The target is ecotin from Photobacterium: MKKLSTFAVITALMLSGCAANQDVQQADKTDHIAKVRAELKAYPPATEGMQRHVFILDKLENERERLVEVVISKTMKLDCNHYMLPDALEQEDVKGWGYPFYRYDANIEYMVGTLMACPEDKPDVEKTVRAPRRELYRYNSKLPLVIYAPENLDVSYRLWQPSAK

The starting design is a 65-residue minibinder: EFDWDNLTLIKNGKKIPLKKLPKEPERSGDYYEFYYEDENGKKYKFYISFYDGEPFVSSIKELKN

Predicted structure:
């Protein structure tokens, strides 16, 4: 009776042991995120009209072989013409630390497109307009990926790796 | 294929047809300055860079009268 209750508690502790293993793996991911987020105090606040975007990159094997593309885009209804956002993405460094961050500081009121005669009976359709890809950046999971862009733009990233030759 | 002589400028959701002016482009550091005009005679300066022979608009400046 008392031994059976103690055995049930030990069984619960063994289940807690399995949960503790899962908790350790989750705690390691949480610890990584917290360490990287703590670095944000070094980064400037967004200015008026701008939004600061923060991505926490996963720890990877061979991060030196990985590259990051910063994607600046906007989805809107457009006619049959082809449109582009300005090529205005720049890399900057946090003062005194050398931590990279990225700023897209273009007046997005200016997009450029072709001037084709579109069929009058074709409605505008949703299109994603992008800033050109000019440069790929180093993958570094120890720092946040910090990007400043106007509030009405979409910001994301893509990962690249070199050919395995 | 992009026709750089005849462009649409989207400004605050408004479509503005632009025609490239015949002025020779001027060099400004890593960019070339091209000039465009809308249907009302308002002029625009485009800073255009070339990468692998492909043009990219870096910025646009509206010119005063």
């Amino acid at each position: 009776m008392k031994k059976l209750s103690t055995f049930a508690v030990i069984t619960a502790l063994m289940l807690s042991g399995c949960a503790a293993n899962q908790d350790v793996q989750q705690a390691d991911k949480t610890d990584h995120i917290a360490k990287v987020r703590a670095e944000l105090k070094a980064y400037p606040p967004a200015t008026e009209g701008m939004q600061r975007h923060v991505f926490i990159l996963d720890k990877l094997e061979n991060e030196r072989e990985r590259l990051v593309e910063v994607v600046i885009s906007k989805t809107m209804k457009l006619d049959c013409n082809h449109y582009m956002l300005p090529d205005a993405l720049e890399q900057e460094d946090v003062k005194g630390w050398g931590y990279p961050f990225y700023r897209y500081d273009a007046n997005i009121e200016y997009m450029v497109g072709t001037l084709m005669a579109c069929p009058e009976d074709k409605p505008d359709v949703e299109k994603t307009v992008r800033a050109p890809r000019r440069e790929l950046y180093r993958y570094n999971s120890k720092l946040p990926l910090v990007i400043y862009a106007p509030e009405n733009l979409d910001v994301s990233y893509r990962l690249w790796q070199p050919s395995a030759k | 294929e992009f026709d750089w002589d005849n462009l649409t400028l989207i400004k605050n959701g408004k479509k503005i047809p632009l025609k490239k002016l015949p002025k020779e482009p001027e060099r400004s550091g890593d960019y070339y300055e091209f000039y465009y005009e809308d249907e009302n005679g308002k002029k625009y300066k485009f800073y255009i860079s070339f990468y692998d022979g492909e043009p990219f608009v870096s910025s646009i400046k509206e010119l005063k009268n």

The binder's first strand pairs backbone to backbone with target residues Glu109 to Gly113, placing side chains against target Tyr110, Met111 and Val112. Its sixth strand meets the target loop around Asp87. All structures and binding effects here are computed and would need testing by experiment.

## Variant 1: positions 9, 10 and 62

The edits are Leu9 to Phe, Ile10 to Leu and Glu62 to Leu. Leu9 and Glu62 lie against target Tyr110, Glu62 also hydrogen bonding to it, while Ile10 touches target Tyr83 and Met111. The binder bearing these edits is predicted to stick worse than the starting design. No reliable pose emerges, and the cost cannot be assigned to one edit.

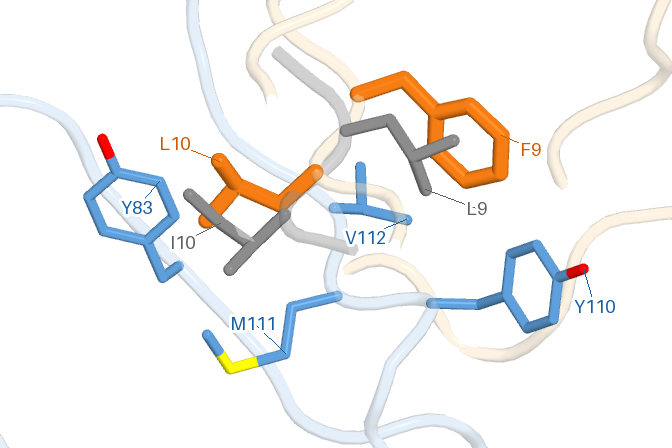
Ile10 to Leu and Leu9 to Phe are shown near target Tyr83, Tyr110 and Met111, with old side chains gray, new ones orange and target residues blue. Dashes in these pictures mark polar contacts in a single prediction; the description keeps to bonds found in a majority of the models.

## Variant 2: positions 46 and 60

Phe46 to Ile and Ile60 to Ser change residues resting on target Val112 and Tyr110, respectively. Together they may render the binder far less potent at binding than the running best, by prediction. Its placement becomes uncertain. Both edits remove hydrophobic surface, a plausible shared cause.

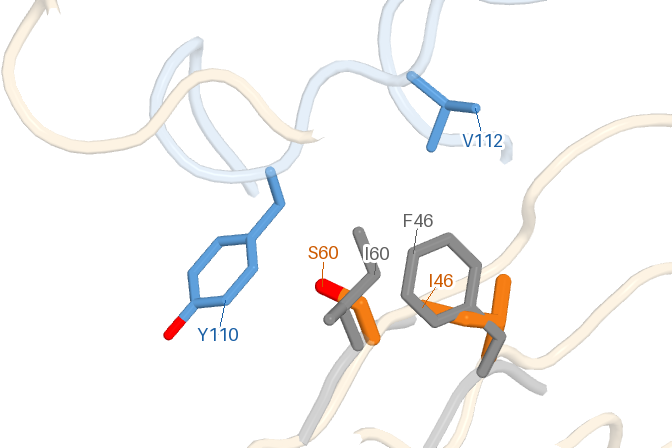
Ile60 to Ser and Phe46 to Ile are shown with target Tyr110 and Val112.

## Variant 3: position 56

Phe56 to Ile replaces a sixth-strand ring touching target Asp87 and Pro132. The model indicates improved binding, and this becomes the running best. Ile56 keeps both contacts, and binder Thr8 now presses on target Gly113. A smaller, beta-branched side chain may suit the strand and let the binder settle closer.

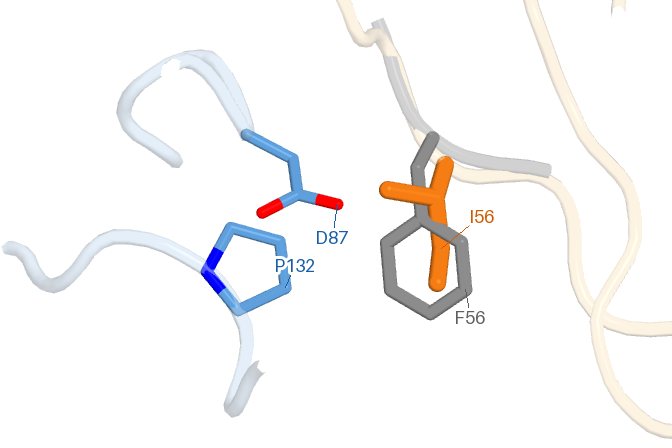
Phe56 to Ile is shown with target Asp87 and Pro132.

## Variant 4: positions 2, 7 and 11

The edits are Phe2 to Ile, Leu7 to Trp and Lys11 to Arg. Phe2 touches target Met84 and Thr114, Leu7 touches Val112, and Lys11 touches Tyr110. The predicted binding call is a large loss. With no dependable pose and several simultaneous changes, the cause stays open.

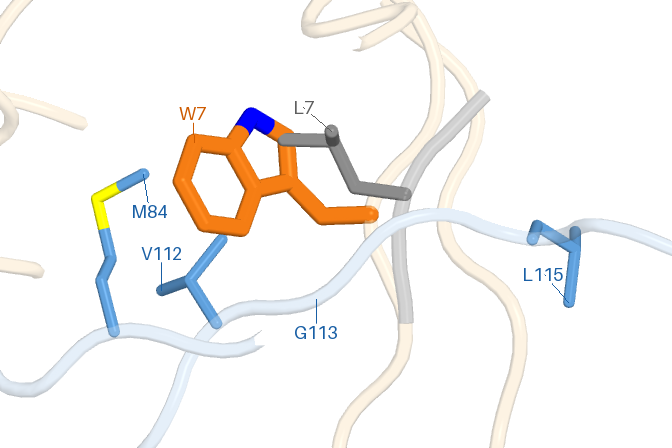
Leu7 to Trp is laid onto the earlier design's pose, near target Met84, Val112, Gly113 and Leu115.

## Variant 5: position 58

Ser58 to Lys lengthens a residue that only grazes target Pro86, Asp87 and Ala88. This binder is predicted to stick better than the running best and replaces it. Lys58 lies along target Asp87, forming a salt bridge and a hydrogen bond to its backbone. That pairing probably outweighs the nearby positive charge of target Arg134, which binder Tyr51 now touches.

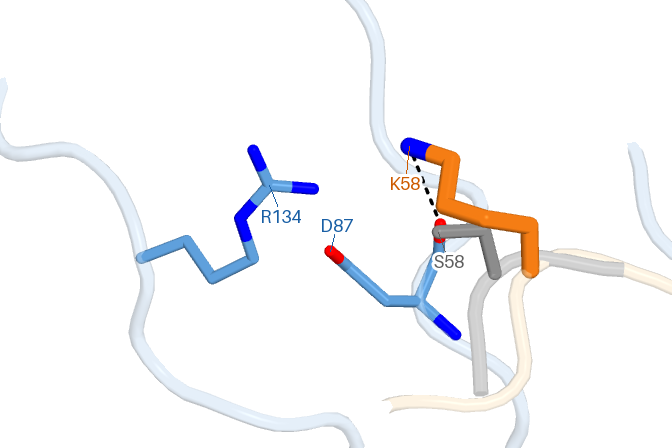
Ser58 to Lys is shown with target Asp87 and Arg134.

## Variant 6: position 57

Val57 to Pro alters a residue that touches target Val112 and shares a backbone hydrogen bond with Asp87. In the model, it makes the binder far less potent. Pro57 keeps that bond but leans on target Met84. Binder Asn12 loses its backbone bond to target Glu109, and binder Asn6 leaves target Leu115, suggesting that the first strand shifts in this setting.

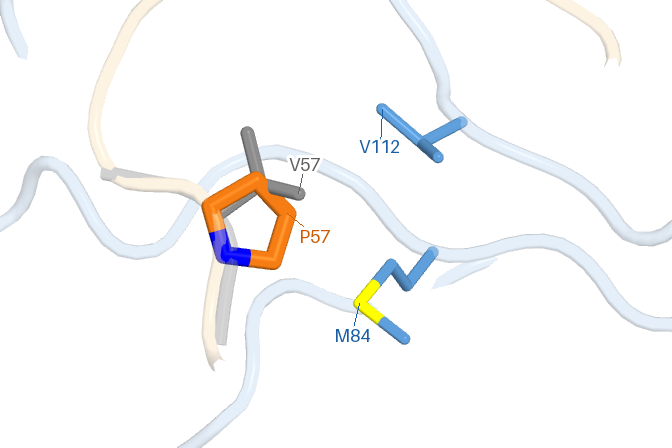
Val57 to Pro is shown with target Met84 and Val112.

## Variant 7: positions 7, 17 and 57

Here Val57 to Pro accompanies Leu7 to Val and Pro17 to Ala. Val57 and Leu7 touch target Val112, and Pro17 touches Leu115. The model reports improved binding, so all three carry forward.

Pro57 again meets target Met84, Ala17 stays on Leu115, and Val7 only brushes the target. Binder Trp4 gains contact with target Met84 and Val112, and binder Lys11 with target Ile108. The smaller side chains may allow repacking that accommodates the proline, though neither is tested alone.

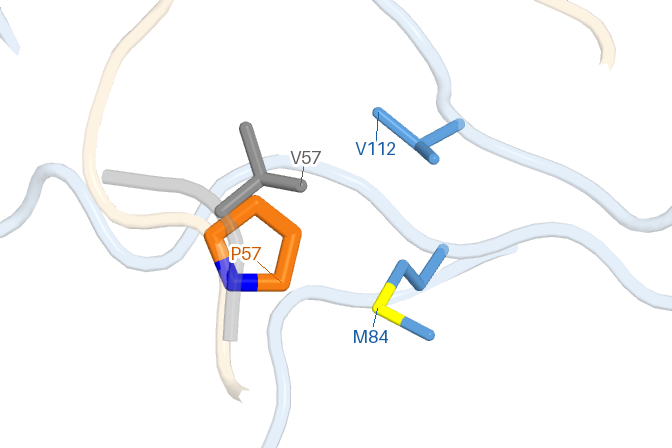
Val57 to Pro is shown in this variant beside target Met84 and Val112.

## Variant 8: position 2

Phe2 to Ile changes a loop residue spanning target Met84, Gly113 and Thr114. The computed call is a large loss. Ile2 reaches only Thr114, and binder Asn12 loses its backbone bond to target Glu109. The broad ring seems to cover this patch in a way isoleucine cannot, and the same edit may have contributed in variant 4.

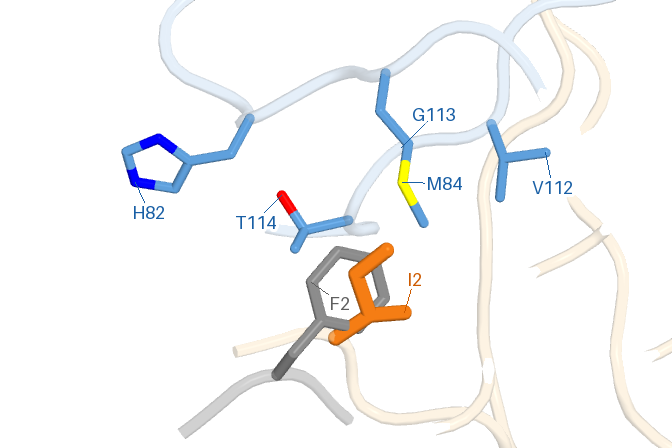
Phe2 to Ile is shown with target Met84, Gly113 and Thr114.

## Variant 9: position 9

Leu9 to Ala trims a first-strand side chain lying on target Tyr110. The resulting binder is expected to stick far worse than the running best, and the model cannot place it with confidence. A methyl group probably leaves too little hydrophobic contact with the tyrosine ring.

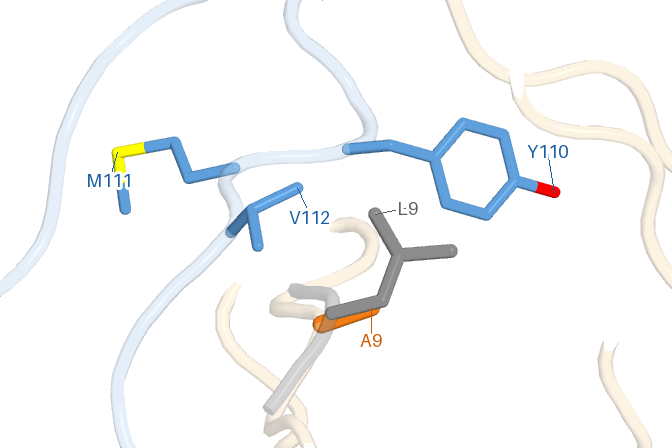
Leu9 to Ala is shown with target Tyr110, Met111 and Val112.

## Variant 10: positions 15 and 59

Lys15 to Pro removes a salt bridge with target Asp79, while Ser59 to Lys changes a residue skimming target Pro86. The pair is predicted to make the binder more potent, giving a new running best. Pro15 has no lasting target contact, and Lys59 still only skims Pro86. Binder Tyr31 gains a hydrogen bond to target Glu90, while binder Glu62 loses its bond to target Tyr110. These contacts do not clearly explain the gain.

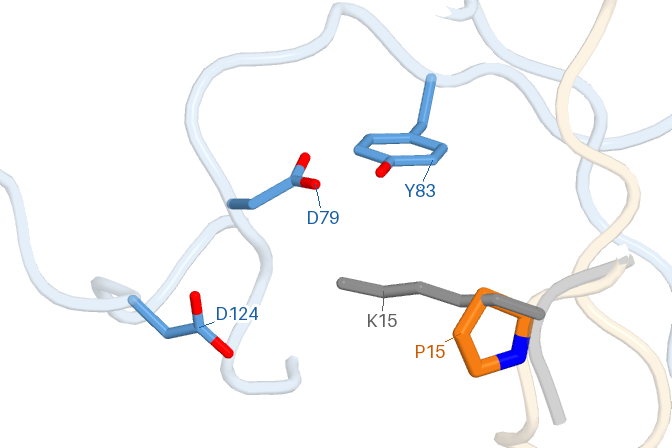
Lys15 to Pro is shown with target Asp79, Tyr83 and Asp124.

## Variant 11: position 7

Val7 to Trp enlarges a residue in light contact with target Val112, Gly113 and Leu115. The model indicates severely impaired binding and finds no trustworthy pose. Leucine and valine both fit here, whereas both tryptophan variants fare badly, so the bulky indole probably crowds the paired strands.

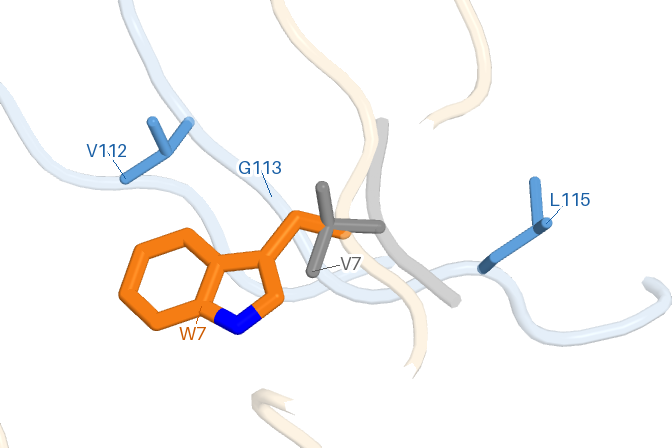
Val7 to Trp is shown with target Val112, Gly113 and Leu115.

## Variant 12: position 31

Tyr31 to Ile removes the hydroxyl that hydrogen bonds to target Glu90. The predicted call is essentially no change, and the running best stays. Ile31 makes no persistent contact with the target. The bond appears dispensable, perhaps because water can satisfy the glutamate equally well.

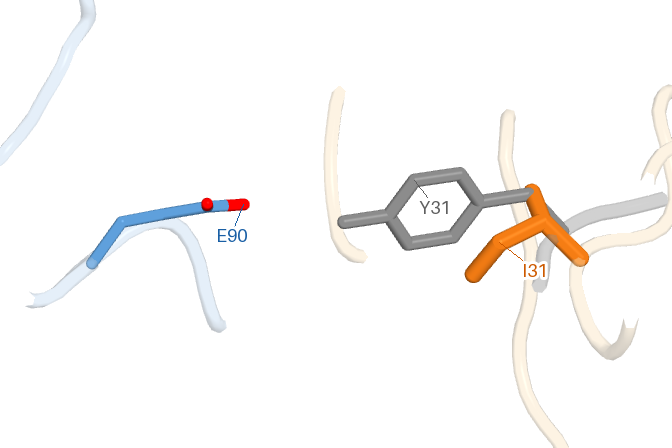
Tyr31 to Ile is shown with target Glu90.

## Variant 13: position 12

Asn12 to Glu changes a loop residue whose backbone and side chain both bond to the backbone of target Glu109. This binder is predicted to stick about as well as the running best and is not carried forward. Glu12 keeps the backbone pairing and trades the side-chain bond for contact with target Ile108. The main chain probably matters most here.

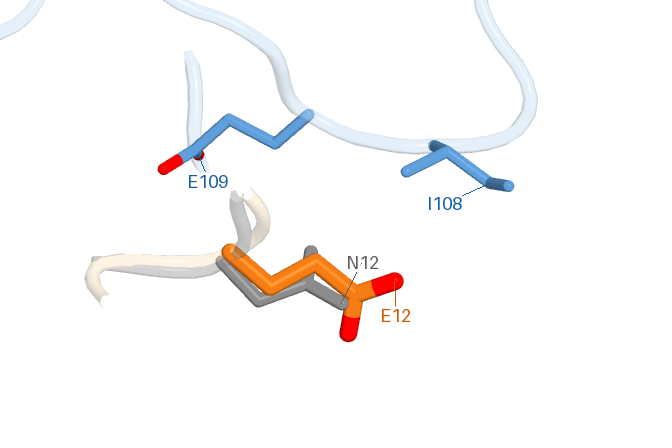
Asn12 to Glu is shown with target Ile108 and Glu109.

## Variant 14: position 60

Ile60 to Met swaps a branched side chain on target Tyr110 for a longer, flexible one. As modelled, the binder becomes less potent. Met60 reaches target Pro86, Met111 and Val112 as well as Tyr110, but binder Trp4 leaves target Met84 and binder Lys11 leaves target Ile108. The extra reach may disturb packing elsewhere.

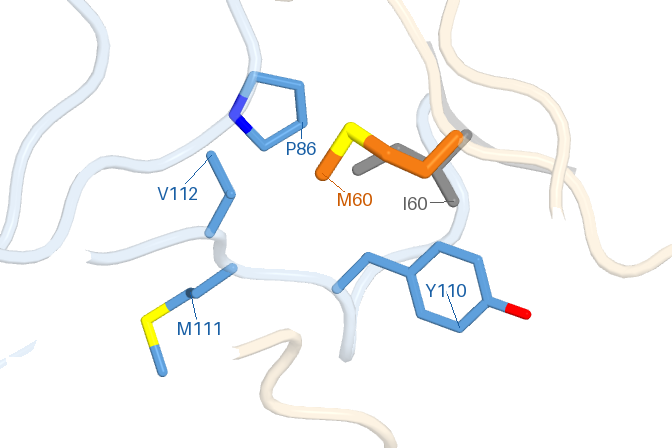
Ile60 to Met is shown with target Pro86, Tyr110, Met111 and Val112.

## Variant 15: positions 10, 31 and 44

The edits are Ile10 to Phe, Tyr31 to Gln and Tyr44 to Pro. Ile10 sits on target Tyr83 and Met111, Tyr31 bonds to Glu90, and Tyr44 grazes Tyr110. The model reports greatly impaired binding, with no settled pose. Phe10 could crowd the interface, or Pro44 could disrupt the binder's fifth strand, but neither is isolated.

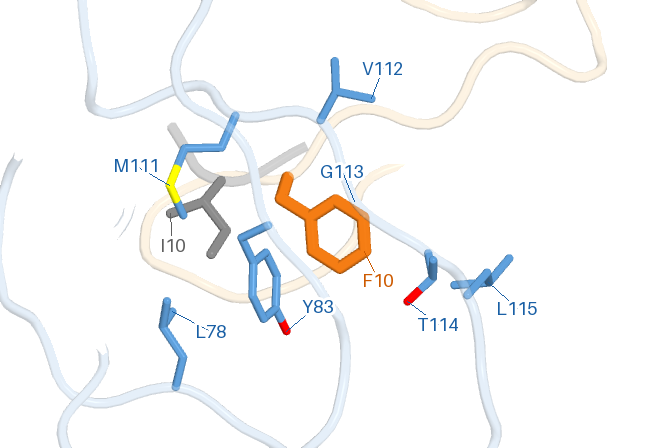
Ile10 to Phe is shown with target Leu78, Tyr83, Met111 and Leu115.

## Variant 16: positions 51 and 60

Tyr51 to Trp and Ile60 to Leu change residues touching target Arg133 and Tyr110, respectively. The computed call is a large loss. Trp51 makes no steady target contact. Leu60 stays on Tyr110, yet binder Asn12 loses its bonds to target Glu109. Either edit could have loosened that end of the strand pairing.

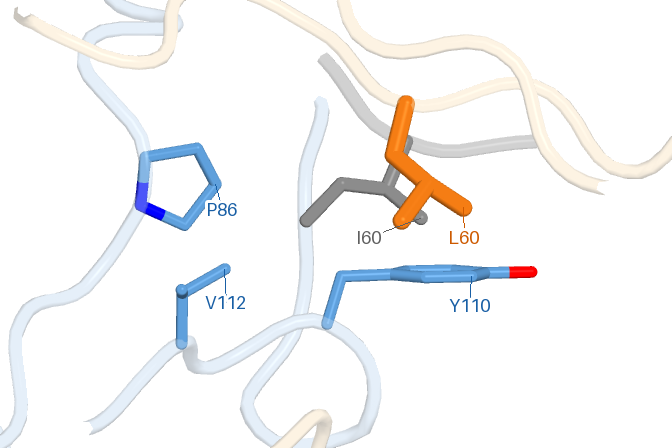
Ile60 to Leu is shown with target Pro86, Tyr110 and Val112.

## What the predictions favor

The overall best is variant 10, predicted to bind far better than the starting design, with a confidently modelled interface. It carries Leu7 to Val, Lys15 to Pro, Pro17 to Ala, Phe56 to Ile, Val57 to Pro, Ser58 to Lys and Ser59 to Lys.

Its sequence is: EFDWDNVTLIKNGKPIALKKLPKEPERSGDYYEFYYEDENGKKYKFYISFYDGEPIPKKIKELKN

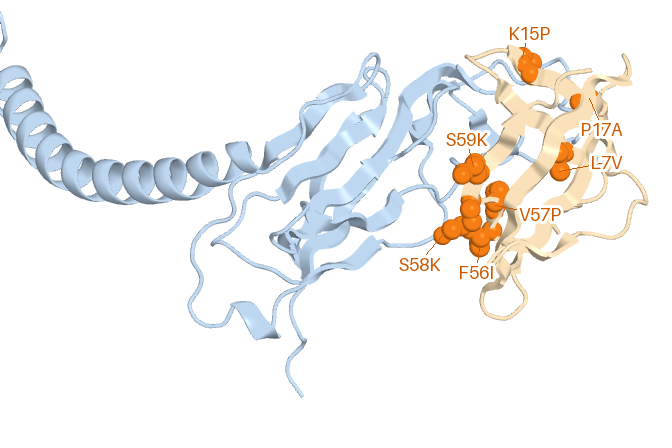
The final complex shows the target in pale blue and the binder in pale orange, with side chains that differ from the start as orange spheres.

The predictions favor a binder that pairs its backbone with target Glu109, Met111 and Gly113 through positions 12, 10 and 8. Around that pairing, they favor phenylalanine at binder position 2 over target Met84 and Thr114, with Leu9 and Ile60 against target Tyr110. Binder Ile10 and Phe46 supply further hydrophobic contact, though neither is edited alone. At target Asp87, the preference is for a compact branched residue at binder position 56 and a lysine at 58. Binder positions 12 and 31 appear to tolerate some side-chain change.

The predictions argue against tryptophan at binder position 7, isoleucine at 2, alanine at 9 and methionine at 60. Proline at 57 is favored only in company with Val7 and Ala17. Added contacts are best avoided when they come at the expense of the strand pairing or the packing around it.